# A nanobody on the loops of an RCC1-like protein

The surface covered by this nanobody was a spread of loops on an arthropod RCC1-like G exchanging factor-like protein, combining acidic side chains, exposed tyrosines, neighbouring glutamines and an arginine-bearing patch.

Target sequence: MSVVVCGQDHTLFLTASGKVYSCGWSADGQTGLGHYNNQFEPSLVKGDIEGEKIVQLSCAADCVLAVSDKGDVFGWGNSEYSQLNSATDLQQINIPKKLNLGLGKITQVAAGGTMCVVVNEKGSVYVWGYGILGQGPNVSSSKIPVLLPEPLFGLNEFNPDAKVVQLACGLSHFAAVTNKFHLYMWGRNRDDCLGLGKNHGDQFFPFKIAVPAEVLKVSCGVDHTAVLCRAFA

Starting nanobody: QVQLVESGGGLVQAGGSLRLSCGASGTTLSNQYAGWYRQASGKQRELVASINHEDKTEYADSVKGRFTISRDNAKNTVYLQMNSLKPEDTAVYYCKANIVVDYIKYSYWGQGTQVTVSS

Co-folded model of the target and the binder:
């Protein structure tokens, strides 16, 4: 089974065997093929992911994150906001590099236009880069991963085992789904992509979105969000 | 509408100098990423120099010490000063800017300017 992930100007393909192919524009190295030329035919991405089984990819613009079946995270492409600082001081890289985040085993990644989000096997969500990080209106950047407190995602005395199990993102908005089938979102509310109704502003903390069904999966485009829900009983 | 326009290319003798300019309209380049790339005939495009939102600069090894990227906010322009030019520097030079407004990033290219270095 193959998965297609589209950045702003390039396309990534994830095969059932965990290999990554790419094509398209590589001005920031986002094809991961070791060059900055347009790549017209899909080509195998190597570097530090060679020999790895990649299970999830994320790219909304020109920074790519990948996670392996072992919970290792890899990145390539644009790093102008330190998205890839754990592997490089350069503003961009054109070949995959392992990110030594020190956050345990990672299960999901999301790479927006200028910021990155990961969740580990314990359900802890970490953010970094530039944008609406989910830390309130007065914090817009971090060069290192910062934990978003678990209570923001519904961990409390009534749900003591709540944890985030899925991430998705657009260019500047982010979504998380918990093991309680709740949807949380934060970021830029462009064209009402946060599902809050008209005339709501940006959300600087993760907020639970009122969906009258159990949310099983979430997917984001540039300025929209789609959810897969369990049918009403 | 954002546009990037390169200028300053041309023919120059080896050892000479040129200054490339990348002027922007429809946006400001201050506190934004800009980069110079080049592509010689039959070669892959390569990054030559870049300047990020914090004015951190980077250079390809092949041009370090000879080329300098800079910006002039009053003219809304990014420059590439190219000294001690070699025939190997012959290429089309492209300006790229990554513009972030309200946490949204967009990328723009100029159409390129030819630099030819004769021996």

The nanobody's framework lay against target W25, A27 and Y36. Of its binding loops, CDR1 and CDR2 met target E80, Y81, Q91 and Q92, while CDR3 reached from target D28 and D62 to target Y130 and R188. Below, residues not marked as the target's belong to the binder. All structures and binding outcomes here were predicted by computer, not measured.

## CDR3 and the loops around target Y81 and Q91

The first candidate combined T to K at position 57 with Y to H at position 103, and predicted binding was essentially unchanged. Position 57 went from grazing target Q91 to having no steady partner. H103 kept the tyrosine's packing against target Y130 and G131 but lost target I132. Neither mutation was kept.

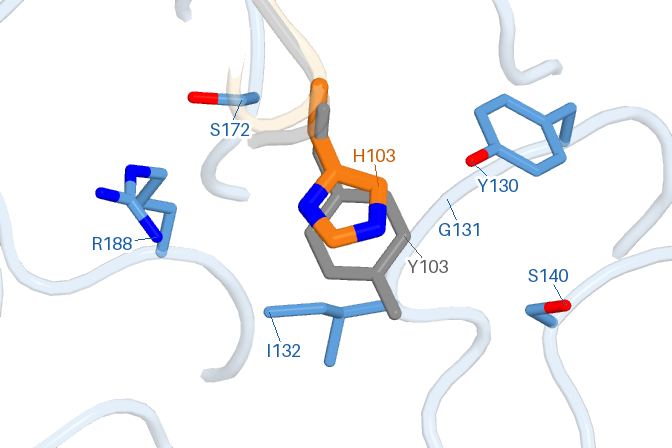
Y to H at position 103 near target Y130, G131 and I132, with the old side chain gray, the new one orange and target residues blue. These views use one predicted model apiece and draw its polar contacts as dashes; the text follows the consensus of the predictions, so the two can differ.

With Y to N at position 33 and I to Q at position 104, the modelled interface improved. N33 stayed against target E80, giving up target Q91 and Q92 for a hydrogen bond to target Y81. Where isoleucine had only brushed the surface, Q104 rested on target L171 and R190 and hydrogen-bonded to target S172. Either mutation could have been responsible, and both entered the best design so far.

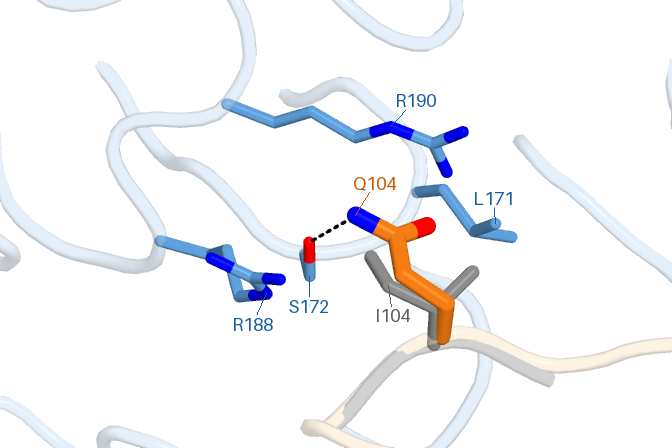
I to Q at position 104, beside target L171, S172 and R190.

E to Q at position 58 left predicted binding about the same. Both side chains lay against target L90 and Q91 and bonded to the latter's backbone. An added hydrogen bond to the backbone of target D89 brought no evident benefit, and E58 stayed.

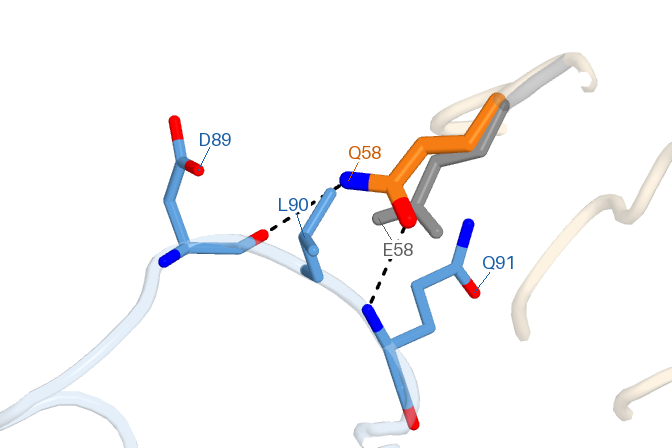
E to Q at position 58, beside target D89, L90 and Q91.

V to R at position 100 reduced predicted binding. Arginine retained valine's contact with target Y81 and Y130 and hydrogen-bonded to the former, but N33 lost its own bond to that tyrosine, and some framework packing disappeared. The longer side chain may have unsettled the surrounding fit, and it was not kept.

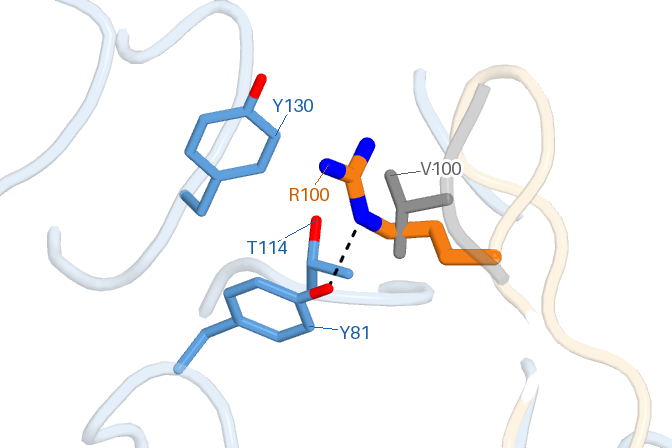
V to R at position 100, with target Y81, T114 and Y130.

After H to F at position 53, the modelled interface deteriorated. Phenylalanine still leaned on target Y81 but could not reproduce histidine's hydrogen bond to the backbone of target E80, suggesting that the ring's polarity mattered. H53 remained.

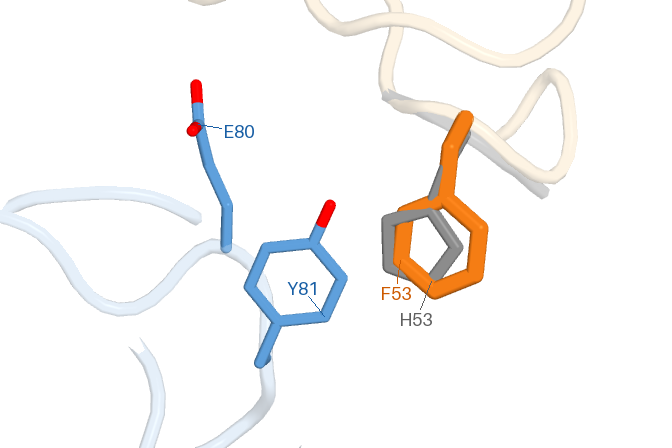
H to F at position 53, beside target E80 and Y81.

N to D at position 33 sharply reduced predicted binding. The hydrogen bond to target Y81 vanished, and a negative charge now sat beside target E80. Because the two side chains are nearly identical in shape, repulsion was the likely cause. N33 was retained.

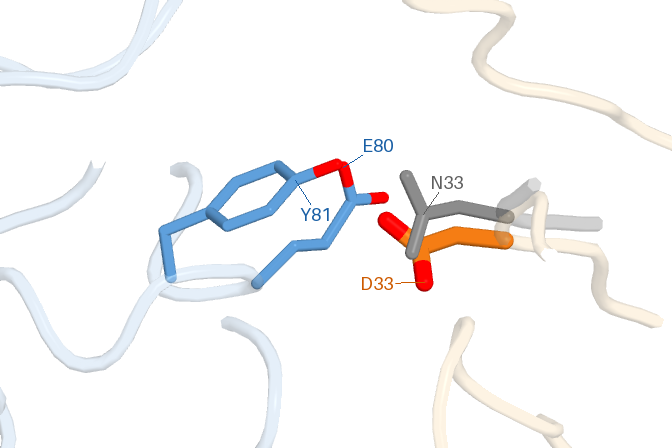
N to D at position 33, beside target E80 and Y81.

The next candidate carried S to L at position 50, and predicted binding was improved. Serine's hydrogen bond to target Q91 gave way to packing against target Q91 and Q92. Glutamine has a nonpolar stem beneath its polar tip, which leucine may have exploited. This became the best design so far.

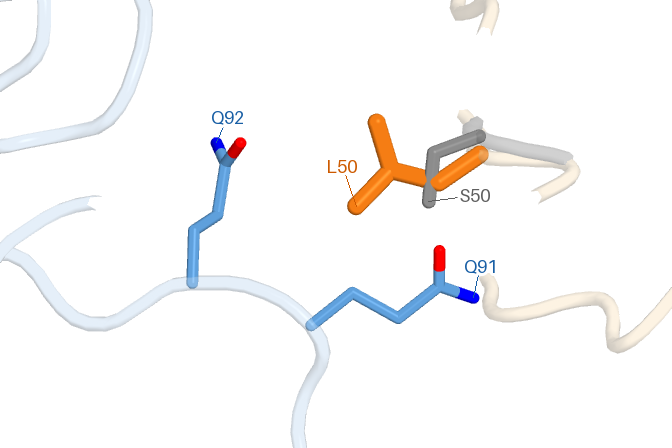
S to L at position 50, beside target Q91 and Q92.

## The acidic patch and the surface around target Y130

Pairing E to G at position 58 with K to L at position 105 made the modelled interface deteriorate severely. Glycine surrendered nearly all contact with target L90 and Q91. Leucine hardly reached the target, whereas lysine had formed salt bridges with target D62 and E80 and a hydrogen bond to target N78. Losing that charge pairing was plausibly costly, though its share was not isolated. Both mutations were dropped.

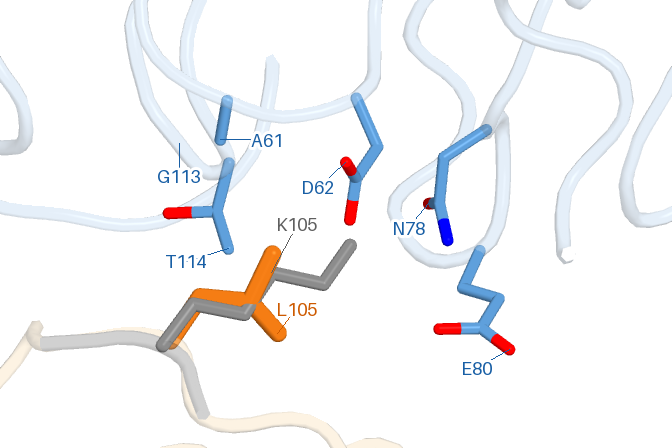
K to L at position 105, among target D62, N78 and E80.

Y to L at position 103 improved predicted binding. Leucine preserved the contacts with target Y130, G131, I132 and R188 and added target S172. Although Q104 lost its bond to that serine, D102 gained a salt bridge and a backbone hydrogen bond to target R190. The branched side chain perhaps let CDR3 settle more favorably, and it joined the best design so far.

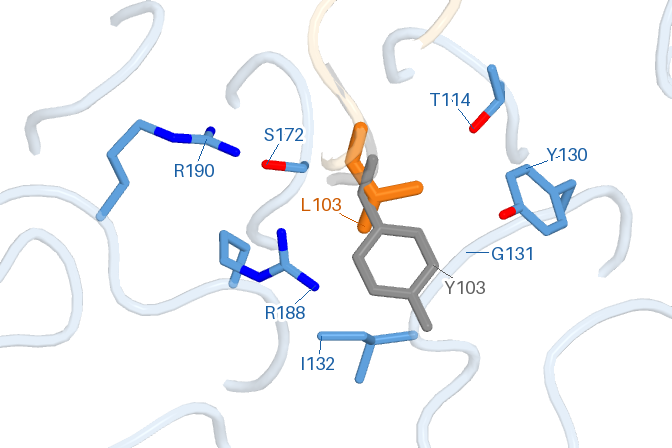
Y to L at position 103, with target Y130, I132, S172 and R190.

Together, L to A at position 50 and L to E at position 103 greatly reduced predicted binding. Alanine lost target Q92 and only skimmed target Q91. Glutamate formed a salt bridge with target R188 but left target Y130 and I132. The new charge pair apparently could not repay the lost packing, and the candidate was discarded.

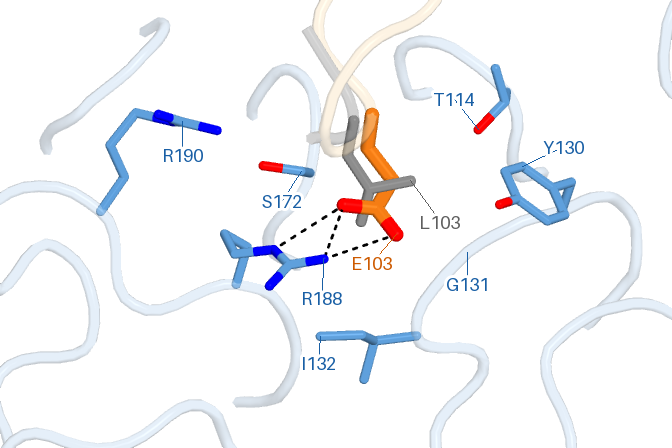
L to E at position 103, with target Y130, I132 and R188.

With N to Q at position 98, the modelled interface deteriorated. Asparagine had hydrogen-bonded to target D28 and E80, while the longer glutamine bonded to target D28 and D62. This exchange of partners did not clearly explain the decline. N98 stayed.

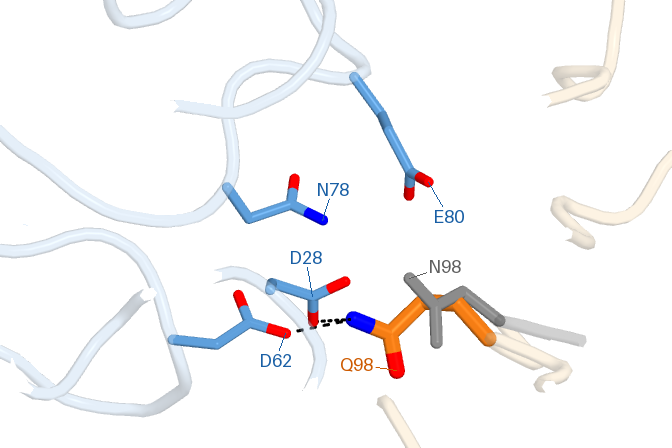
N to Q at position 98, among target D28, D62 and E80.

H to N at position 53 came with L to F at position 103, and predicted binding was much reduced. N53 largely lost histidine's contact with target Y81. F103 covered much the same surface as leucine, trading target S172 for target S140, while D102 let go of target R190. Either site could have contributed, and neither mutation was kept.

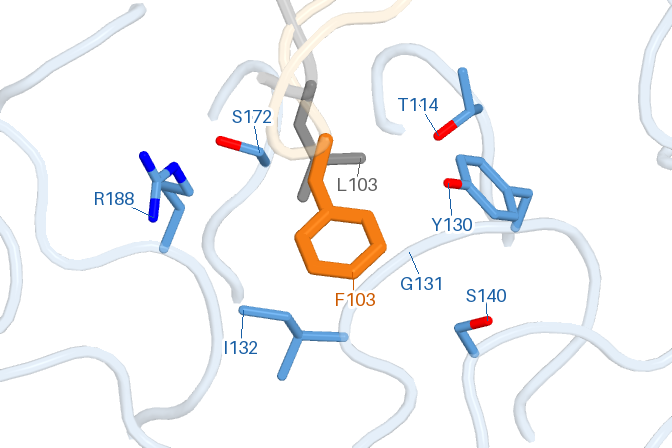
L to F at position 103, with target Y130, S140 and S172.

For V to A at position 100 plus L to R at position 103, the modelled interface deteriorated markedly. Alanine touched target Y130 instead of target Y81 and T114. Arginine left target I132, S172 and R188 and bonded to the backbone of target G131, P137 and V139. D102 again lost target R190, so the new bonds may have come at the expense of the loop's seating. The pair was set aside.

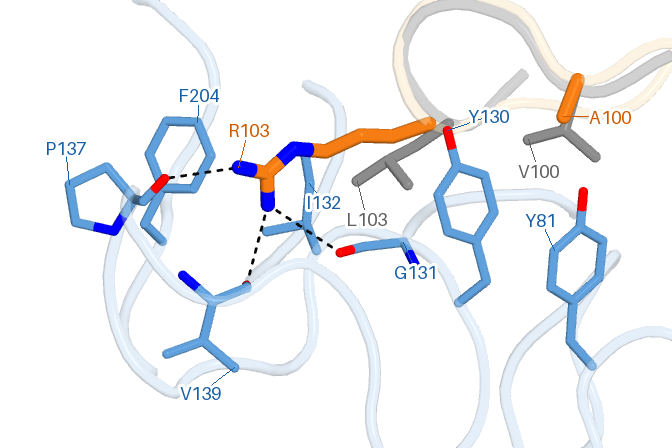
L to R at position 103 and V to A at position 100, with the old binder laid onto the new pose, near target Y81, Y130, P137 and V139.

## The target's glutamine pair and the CDR3 contacts

L to Y at position 50 with L to K at position 103 strongly reduced predicted binding. Tyrosine hydrogen-bonded to target E80, which lost its bond to N33, and no longer covered target Q92. Lysine lay along target Y130, G131 and I132 but missed target S172 and R188. Bulk at one site or charge at the other may have been unsuitable, and both leucines stayed.

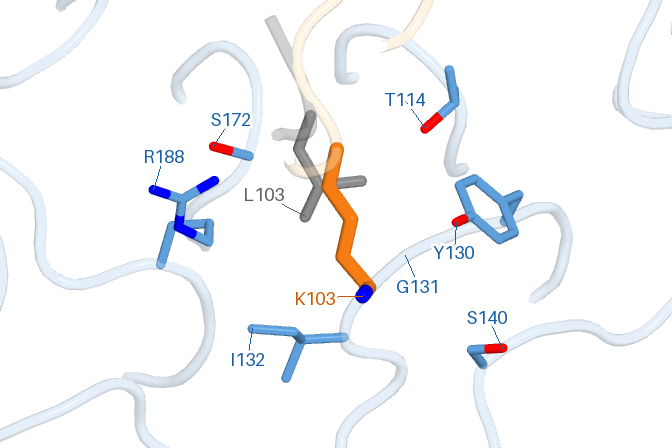
L to K at position 103, with target Y130, I132 and R188.

Another candidate joined L to T at position 50 to N to L at position 98, and the modelled interface deteriorated greatly. Threonine replaced leucine's packing with a hydrogen bond to target Q91. L98 lost the bonds to target D28 and E80, leaving a nonpolar group among acids, probably a poor match. The effects could not be separated, and neither mutation advanced.

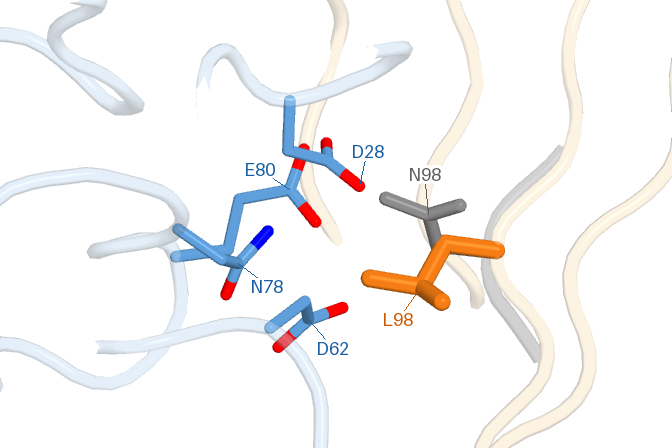
N to L at position 98, among target D28, D62 and E80.

Two reversions, N to Y at position 33 and L to Y at position 103, left predicted binding roughly unchanged. Y33 exchanged hydrogen bonds to target E80 and Y81 for bonds to target Q91 and Q92, while Y103 lost target S172. Since leucine had earlier outperformed tyrosine at position 103, Y33 may have compensated, which cautioned against crediting N33 for the earlier gain. The best design so far stood.

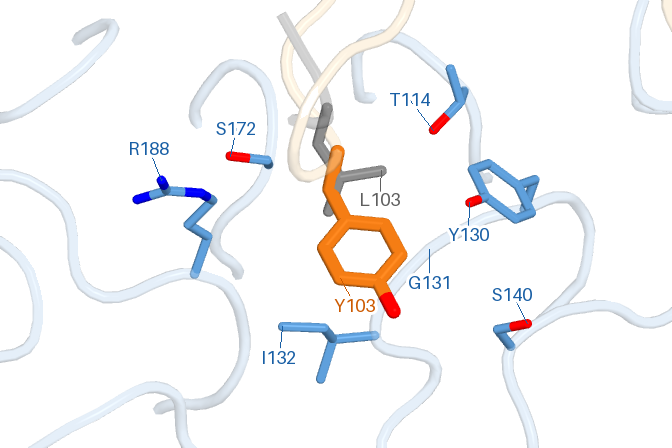
L to Y at position 103, with target Y130, I132 and S172.

With L to S at position 50 and N to D at position 52, predicted binding was reduced. Serine again offered a hydrogen bond to target Q91 in place of packing, and D52 rested on that glutamine as asparagine had. The result agreed with the earlier preference for L50, though the added charge may also have mattered. Neither mutation was adopted.

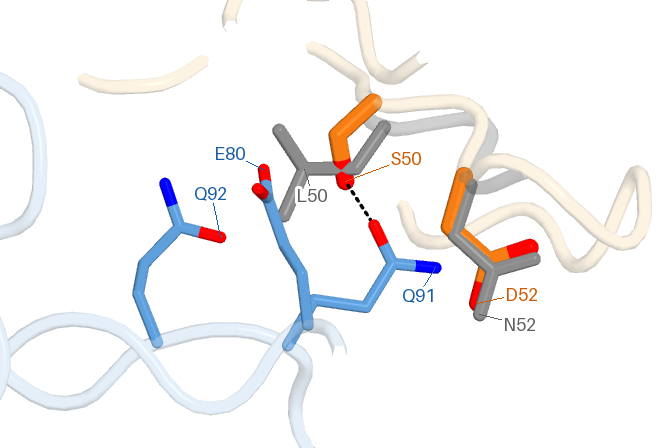
L to S at position 50 and N to D at position 52, near target E80, Q91 and Q92.

## The whole interface

The best design overall carried Y to N at position 33, S to L at position 50, Y to L at position 103 and I to Q at position 104. Its predicted binding was greatly improved over the start, and its interface was modelled with confidence.

Final nanobody: QVQLVESGGGLVQAGGSLRLSCGASGTTLSNQNAGWYRQASGKQRELVALINHEDKTEYADSVKGRFTISRDNAKNTVYLQMNSLKPEDTAVYYCKANIVVDLQKYSYWGQGTQVTVSS

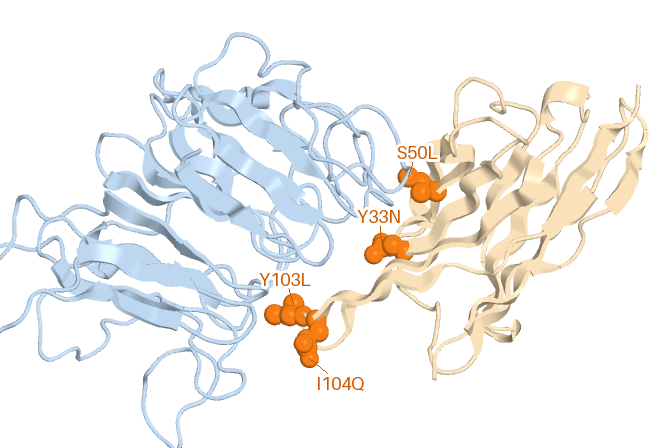
The final complex, with the target pale blue, the binder pale orange and side chains that differ from the start as orange spheres.

The predictions favored leucine at position 50, against target Q91 and Q92, and at position 103, against target Y130 through I132; each helped as a lone mutation. Around target Y81 they favored H53 and compact V100, and at the acidic patch the short amide of N98. Support for positive K105 and polar Q104 came only from paired mutations. D102, paired with target R188 and R190, and framework residues Y37, L47 and W109 also carried the interface but were never varied. Position 58 accepted glutamate or glutamine, and position 33 appeared to accept asparagine or tyrosine.

The predictions disfavored an acid at position 33 beside target E80, phenylalanine at 53, glutamine at 98 and arginine at 100. Less certainly, because other mutations came along, they argued against charged side chains at 103, leucine at 98 or 105, and much smaller or bulkier residues at 50.